# Editing a minibinder against a Micrococcales thioesterase family protein

The starting design is a 75-residue minibinder that lays its third strand alongside a strand of the target, a thioesterase family protein from Micrococcales. All structures and binding effects described here are computed predictions, not measurements.

Target sequence: MRGGRPVDDEVLRLPVVDRGVVGTADIDFNDHMNVNVYLRILTTTTIRGLEYCGLGYDYAPRHQCGLFSVDHHARYLSELRLGAEYTTHVRLVEASSCGVRTVAMLRDVKRQRIACTLESLLLNVDHGTRKVTPFSPGIIERLNEAARAASELEWTTKGCDSIAVPGTLIAV

Starting binder sequence: MYYVNVRDANGRRYTVPIPDLALEIYFDRDGDLVVEHDGREVLRIERPDSDRPYRYSVSRDRNAPPTAGIFYARR

Backbone model:
């Protein structure tokens, strides 16, 4: 694994976005969480983790825009077994006038390690024109504050070096 | 043993065995789908002339259908 995984202590500085326990519906016949479940948890948590910026599930109906996932980088680092407790955490890595890059992390509570990360590029798309469009000024203000807070974390996000947020970067 | 099963944007299928879950899946700057195990490339699929998504699975079952899905990055 190049660049290592996020440090557990640093991840714990991020709020818990979701939590759960691996149930029988989450596994295949080999007693471990199915990859589709990792992705579903982390894509859901990504949007919930952006609620404080106004970009959660209420965003699309309020603004006639939606966040569209256009790229991602998945890292599968360890298995979650039936009955494992987990939490999720989301870091805003980068923001621009029209997009955000995030890392969502699935944490194995008992083993105190990150089982999966999903780095995502999400673009703001106008529903009517179907084109990338700038965020409103109010959203930009919230993103600026969130990006400054996220820049104080000491760990790096690896694996999405080819992902670039388009538009004018929000100052960090 | 895990198996990474991929169906590319043109419907072609690939299966790659990996001994453990130290796995990265991503698109590189050229738009190729890259699968790495423990930092070493084990599969590369050239960017197609299609916007259809790739689909994949990671499973101990060699025959698991590729159902997770990866959306191709636009530029």
């Amino acid at each position: 694994m190049r660049g290592g995984r996020p440090v557990d202590d640093e991840v714990l500085r991020l709020p818990v976005v979701d939590r759960g326990v691996v149930g029988t519906a989450d596994i295949d016949f080999n007693d471990h969480m199915n990859v589709n479940v990792y992705l579903r948890i982390l894509t859901t948590t990504t949007i919930r983790g952006l609620e404080y910026c106004g970009l959660g599930y209420d965003y699309a109906p309020r603004h006639q825009c939606g966040l569209f996932s256009v790229d991602h980088h998945a890292r599968y680092l360890s298995e979650l077994r039936l009955g494992a407790e987990y939490t999720t955490h989301v870091r805003l890595v980068e923001a621009s006038s029209c997009g955000v890059r995030t890392v969502a992390m699935l944490r194995d509570v008992k083993r105190q390690r990150i089982a999966c990360t999903l780095e995502s590029l999400l673009l703001n798309v106008d529903h009517g024109t179907r084109k990338v469009t700038p965020f409103s000024p109010g959203i930009i203000e919230r993103l600026n504050e969130a990006a400054r807070a996220a820049s104080e974390l000491e760990w790096t996000t690896k694996g999405c070096d080819s992902i670039a947020v388009p538009g004018t970067l929000i100052a960090v | 043993m895990y198996y990474v099963n991929v169906r590319d944007a043109n419907g072609r299928r690939y299966t790659v065995p990996i001994p453990d879950l130290a796995l990265e899946i991503y698109f590189d700057r050229d738009g190729d789908l890259v699968v790495e195990h423990d930092g070493r490339e084990v599969l590369r699929i050239e960017r197609p002339d299609s916007d259809r998504p790739y689909r994949y699975s990671v499973s101990r079952d060699r025959n698991a259908p590729p159902t997770a899905g990866i959306f191709y990055a636009r530029r």

Binder Leu23 and Ile25 form backbone hydrogen bonds with target Tyr76 and Ala74, while binder Glu24 and Tyr26 meet target His73. From the sixth strand, binder Tyr56 and Val58 cover the helical target residue Val35, with Tyr56 also reaching target Leu39 and Tyr76. Binder Tyr2, Leu21 and Arg60 gather around target Glu79.

Each step edits the template, the best binder so far.

## Y2D + R74K

This pair underperforms the template by a wide margin in silico, leaving no reliable pose. Binder Tyr2 packs against and hydrogen-bonds to target Glu79, which an aspartate would probably repel. Binder Arg74 only grazes target Val70, but the effects of the two edits cannot be separated.

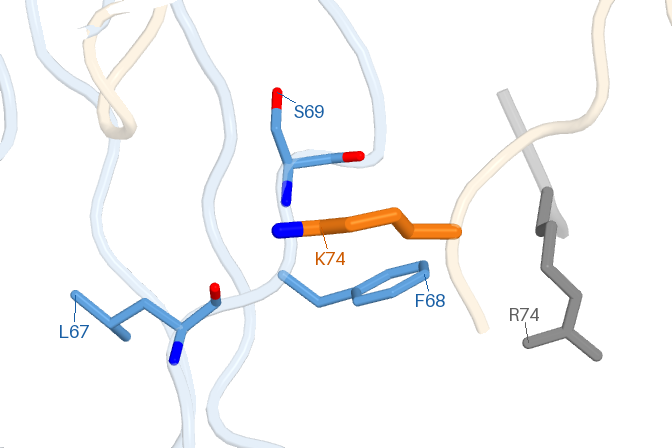
R74K is overlaid on the earlier pose near target Leu67, Phe68 and Ser69, with the old side chain gray, the new one orange and target residues blue. Here and below, any dashes link polar atoms that lie close in one sampled model; the discussion ignores those that don't recur across predictions.

## Y2P + D28S

The variant comes out far behind in the prediction and cannot be placed with confidence. Proline cannot supply binder Tyr2's hydrogen bond to target Glu79 and may distort the first strand. Binder Asp28 has no stable target contact, though it could matter to the fold.

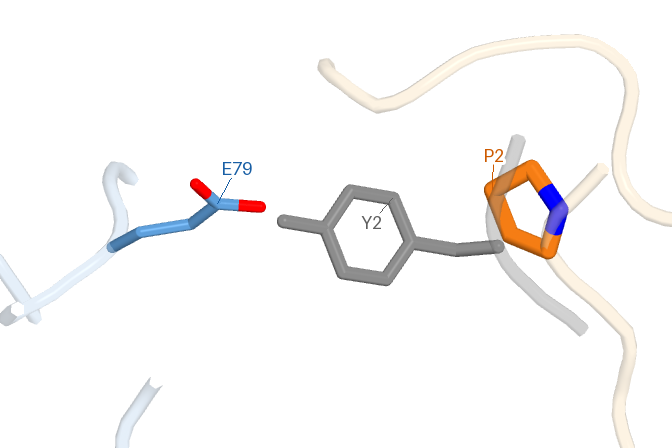
Y2P is overlaid on the earlier pose beside target Glu79.

## I25M

Methionine underperforms in silico, and its binding mode is uncertain. Binder Ile25 pairs with target Ala74 through the backbone, as methionine could too. A β-branched side chain may be better at holding the strand in its extended shape.

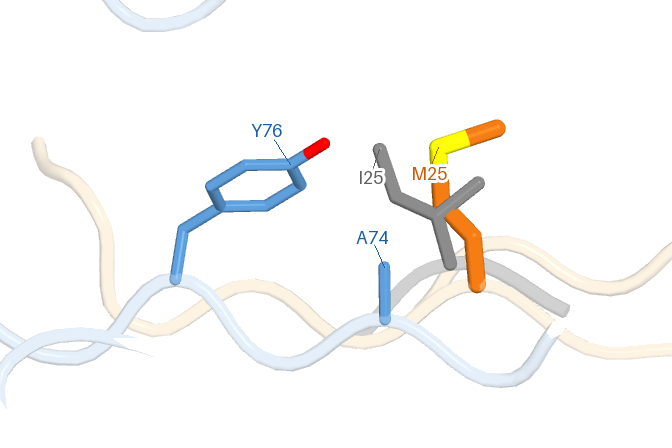
I25M is shown with target Ala74 and Tyr76.

## R60F

In the prediction, R60F comes out behind. The binder's new ring packs against target Asp28 and Asn30, but the arginine's salt bridge to target Glu79 is gone, as is binder Leu21's contact with target Ser78. This acidic patch seems to suit a positive charge better than an aromatic ring.

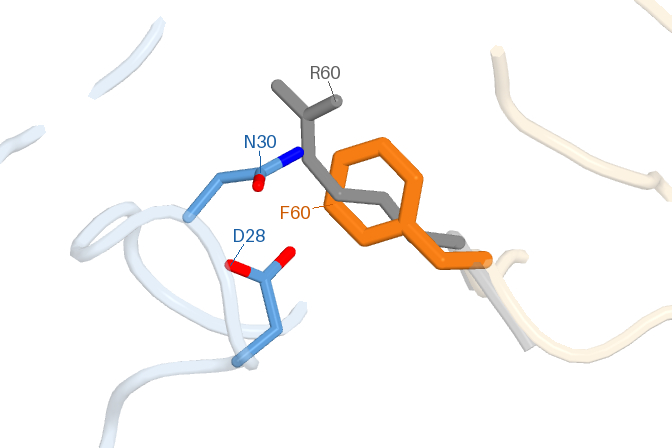
R60F is shown near target Asp28 and Asn30, with the old binder overlaid on the new pose.

## Y56R + A68H

Together these edits underperform heavily in silico, with no dependable placement on the target. Arginine puts a charge where binder Tyr56 covers target Val35, Leu39 and Tyr76, a largely nonpolar surface. Histidine adds a polar ring where binder Ala68 meets target Asn36. Either could be disruptive.

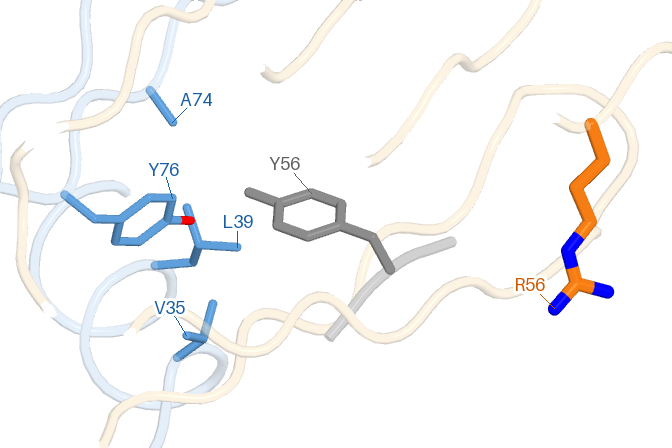
Y56R is overlaid on the earlier pose among target Val35, Leu39, Ala74 and Tyr76.

## L23I + V58I

The pair outperforms the template in silico and is carried forward. Binder Ile23 keeps the backbone bond to target Tyr76 but gives up leucine's packing against it. Binder Ile58, a carbon larger than valine, now reaches that tyrosine as well as target Val35. Better strand geometry and fuller packing are both plausible contributors.

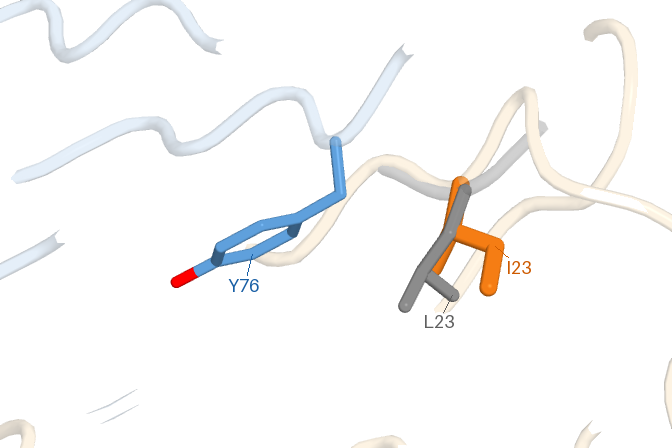
L23I is shown beside target Tyr76.

## Y56M + R60Y

A large deficit puts this variant behind in the prediction, and no convincing complex forms. Methionine lacks the ring and hydroxyl with which binder Tyr56 engages target Tyr76. Tyrosine cannot replace binder Arg60's salt bridge to target Glu79, so both the nonpolar and the charged patch probably suffer.

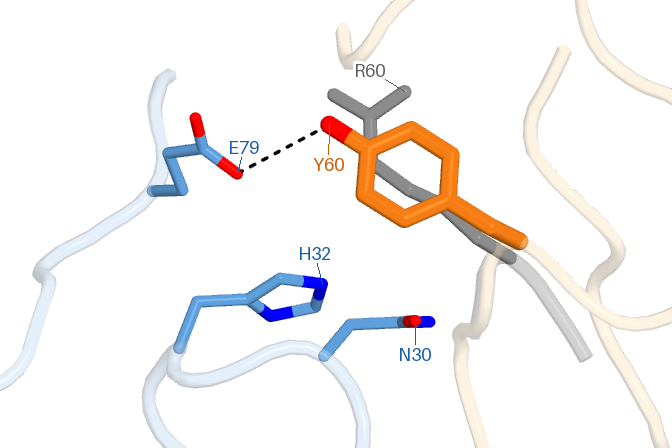
R60Y is shown with target Asn30, His32 and Glu79.

## I23Q + E24Q

The double glutamine variant underperforms sharply in silico, and its position is unresolved. Binder Ile23 pairs with target Tyr76, and glutamine may support that strand less well. Neutralizing binder Glu24 also rules out the salt bridge it makes with target Arg75 in the template.

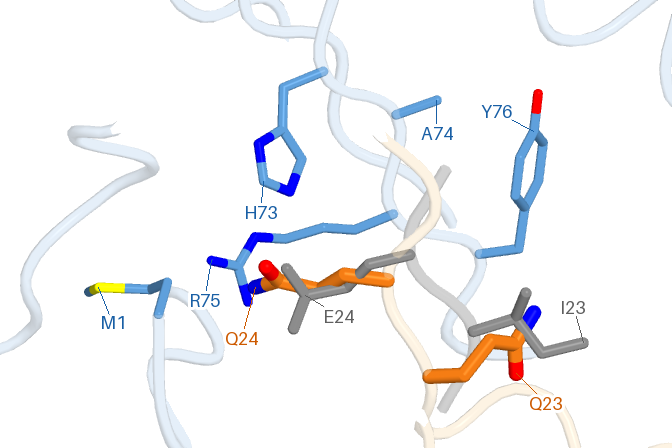
I23Q and E24Q are overlaid on the earlier pose near target His73, Ala74, Arg75 and Tyr76.

## A22G

Glycine comes out ahead in the prediction and joins the template. Binder Ala22 makes only marginal contact with target Tyr76, whereas Gly22 forms a backbone hydrogen bond with it. Glycine's conformational freedom probably lets the start of the strand turn toward its partner. Elsewhere, binder Arg74 settles against target Val70.

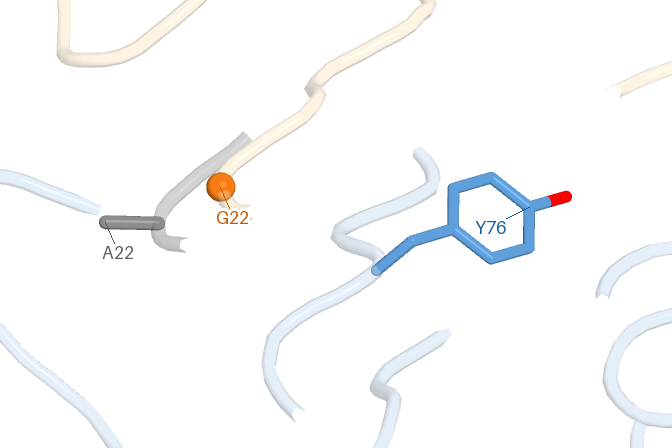
A22G is shown beside target Tyr76.

## R29Y + I58R

In silico, this combination underperforms severely and yields no trustworthy pose. Binder Arg29 merely brushes target Ala164, while binder Ile58 packs against target Val35 and Tyr76. Burying a charge there is the likelier problem, although neither edit is tested alone.

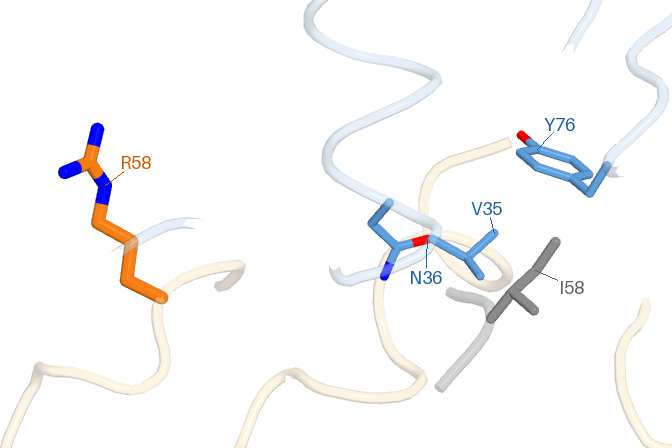
I58R is overlaid on the earlier pose near target Val35, Asn36 and Tyr76.

## I25D + R29E

The two acidic edits come out far behind in the prediction, with no clear docking arrangement. Aspartate is a poor strand former and may undermine binder Ile25's pairing with target Ala74. The charge reversal at binder position 29, close to target Ala164, could also contribute.

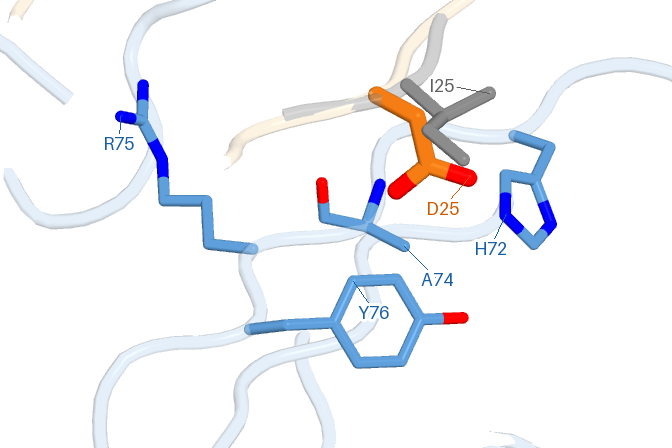
I25D is overlaid on the earlier pose near target His72, Ala74, Arg75 and Tyr76.

## E24Q + Y26E

This variant underperforms greatly in silico. Binder Gln24 still hydrogen-bonds to target His73 and lies against target Arg75, but the salt bridge disappears. Binder Glu26 stays against His73 and adds a hydrogen bond, at the price of an aromatic ring. The new bond apparently cannot offset what is removed.

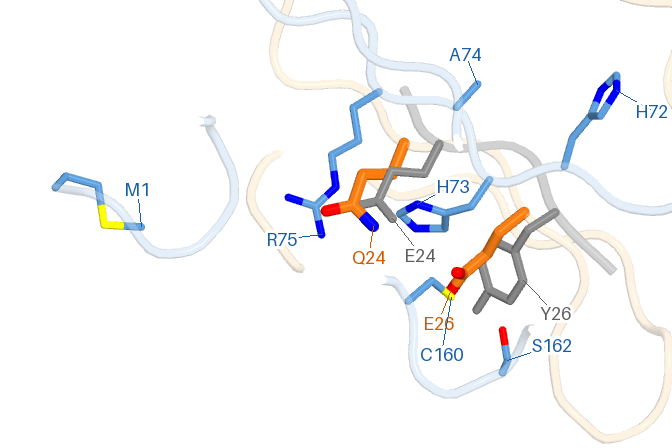
E24Q and Y26E are shown with target residues including His72, His73, Ala74 and Arg75.

## S59Q + A68I

The prediction places this pair far behind the template. Neither serine nor glutamine at binder position 59 holds a target contact, and binder Ile68 meets target Asn36 more loosely than alanine does. Binder Pro65 gains contact with target Phe29, while binder Arg74 leaves target Val70. Isoleucine's branching may fit poorly here, but these shifts do not explain so large a drop.

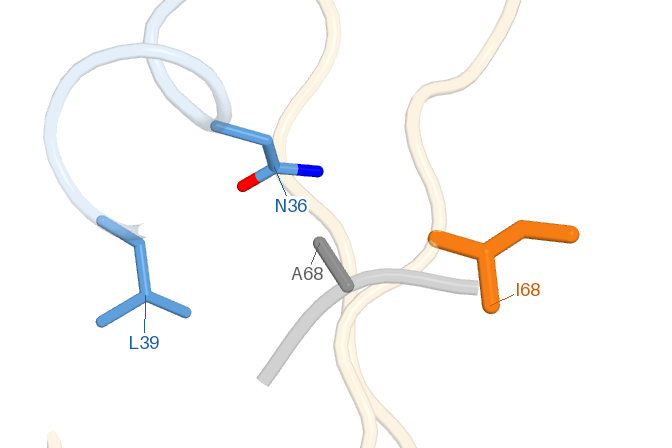
A68I is shown with target Asn36 and Leu39.

## E24D + R74H

The variant comes out about level in the prediction, and the template is unchanged. Binder Asp24 preserves the hydrogen bond to target His73 and the salt bridge to target Arg75, suggesting that charge matters more than length. Binder His74 keeps target Val70, reaches target Leu121 and hydrogen-bonds to target Asp71, while binder Phe71 also meets Val70. These additions bring no net gain.

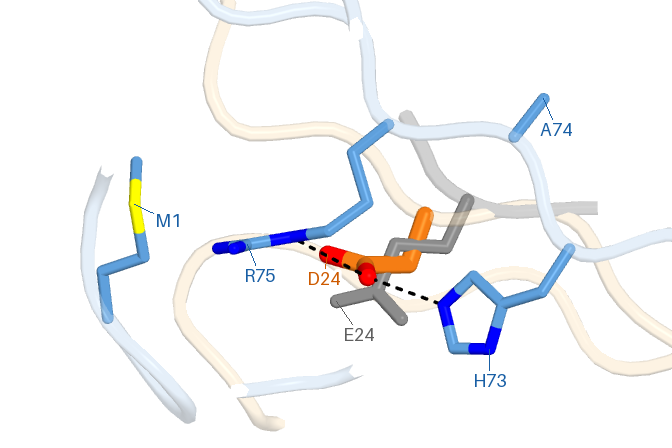
E24D is shown near target His73, Ala74 and Arg75.

## I23L

Restoring leucine underperforms the template in silico. The backbone bond to target Tyr76 persists, and binder Leu23 and Ile25 both gain packing against that residue, so the contacts do not explain the decline. This single edit does show a preference for isoleucine, perhaps because β-branching stabilizes the strand.

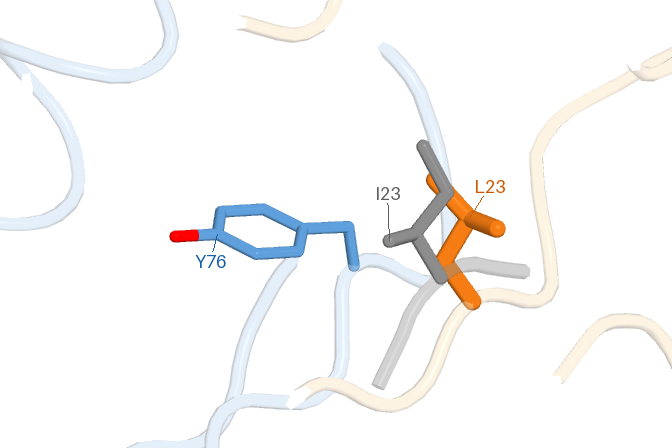
I23L is shown beside target Tyr76.

## Y26S + R29W

These edits come out behind in the prediction. Binder Ser26 still touches target His73 but offers much less surface than tyrosine. Binder Trp29 finds no lasting contact to replace arginine's faint one with target Ala164. The missing ring at position 26 is a plausible cause, though it is not isolated.

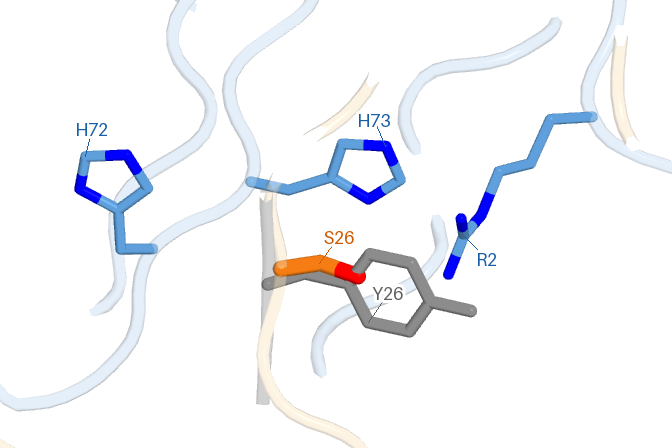
Y26S is shown with target Arg2, His72 and His73.

## A68L + R74I

In silico, the pair outperforms the template, and both edits are kept. Binder Leu68 retains contact with target Asn36 and extends to target Leu39, while binder Ile74 lets go of target Val70. Binder Phe27 and Tyr56 now pack against target His72, and binder Ile25 against target Tyr76. Leucine branches farther from the backbone than isoleucine and may fit the helix better, although the gain belongs to the pair.

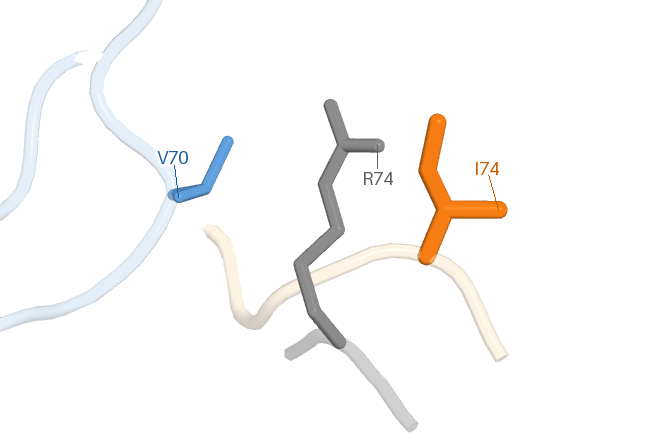
R74I is shown near target Val70.

## L21F

Phenylalanine comes out far behind in the prediction. It keeps binder Leu21's contacts with target Tyr76 through Glu79 and adds target Val35 and Tyr38. However, binder Ile25 loses target Tyr76, binder Tyr56 loses its packing against target His72, and binder Arg60 loses a salt bridge to target Asp28. The larger ring probably wedges the rest of the interface out of place.

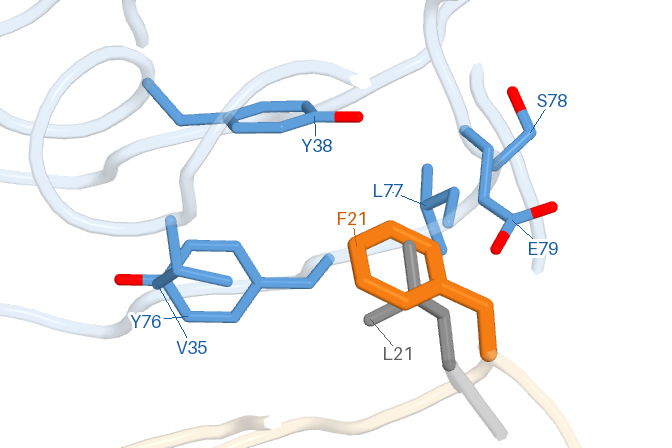
L21F is shown among target Val35, Tyr38, Tyr76, Leu77, Ser78 and Glu79.

## The final design

The best design carries A22G + L23I + V58I + A68L + R74I. It outperforms the start by a wide margin in silico, and its interface is predicted with confidence.

Final binder sequence: MYYVNVRDANGRRYTVPIPDLGIEIYFDRDGDLVVEHDGREVLRIERPDSDRPYRYSISRDRNAPPTLGIFYAIR

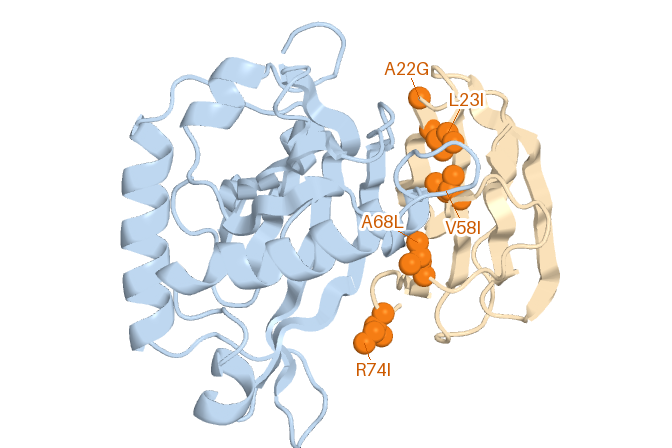
The final complex shows the target in pale blue and the binder in pale orange, with side chains that differ from the start as orange spheres.

## What the target wants from a binder

The predictions favor backbone pairing with target Ala74 and Tyr76, supported by glycine at binder position 22 and isoleucine at 23 and 25. On the same strand, they favor an acid at 24 facing target Arg75 and, less certainly, tyrosine at 26 against target His73.

Around target Val35, Leu39 and Tyr76, the favored binder surface is largely nonpolar and closely fitted: Leu21, Tyr56, Ile58 and Leu68. Target Glu79 is best served by binder Tyr2 as a hydrogen-bond donor and binder Arg60 as a positive charge, which also pairs with target Asp28. Support for positions 2, 24, 26, 56, 58 and 68 comes only from combined edits and modelled contacts.

The predictions argue against charges in the nonpolar patch, weaker strand formers at binder positions 23 and 25, removing the charge at 24 or 60, and an aromatic ring at 21. Added contacts are not enough in themselves: the favored side chains preserve the strand pairing and the fit of their neighbors.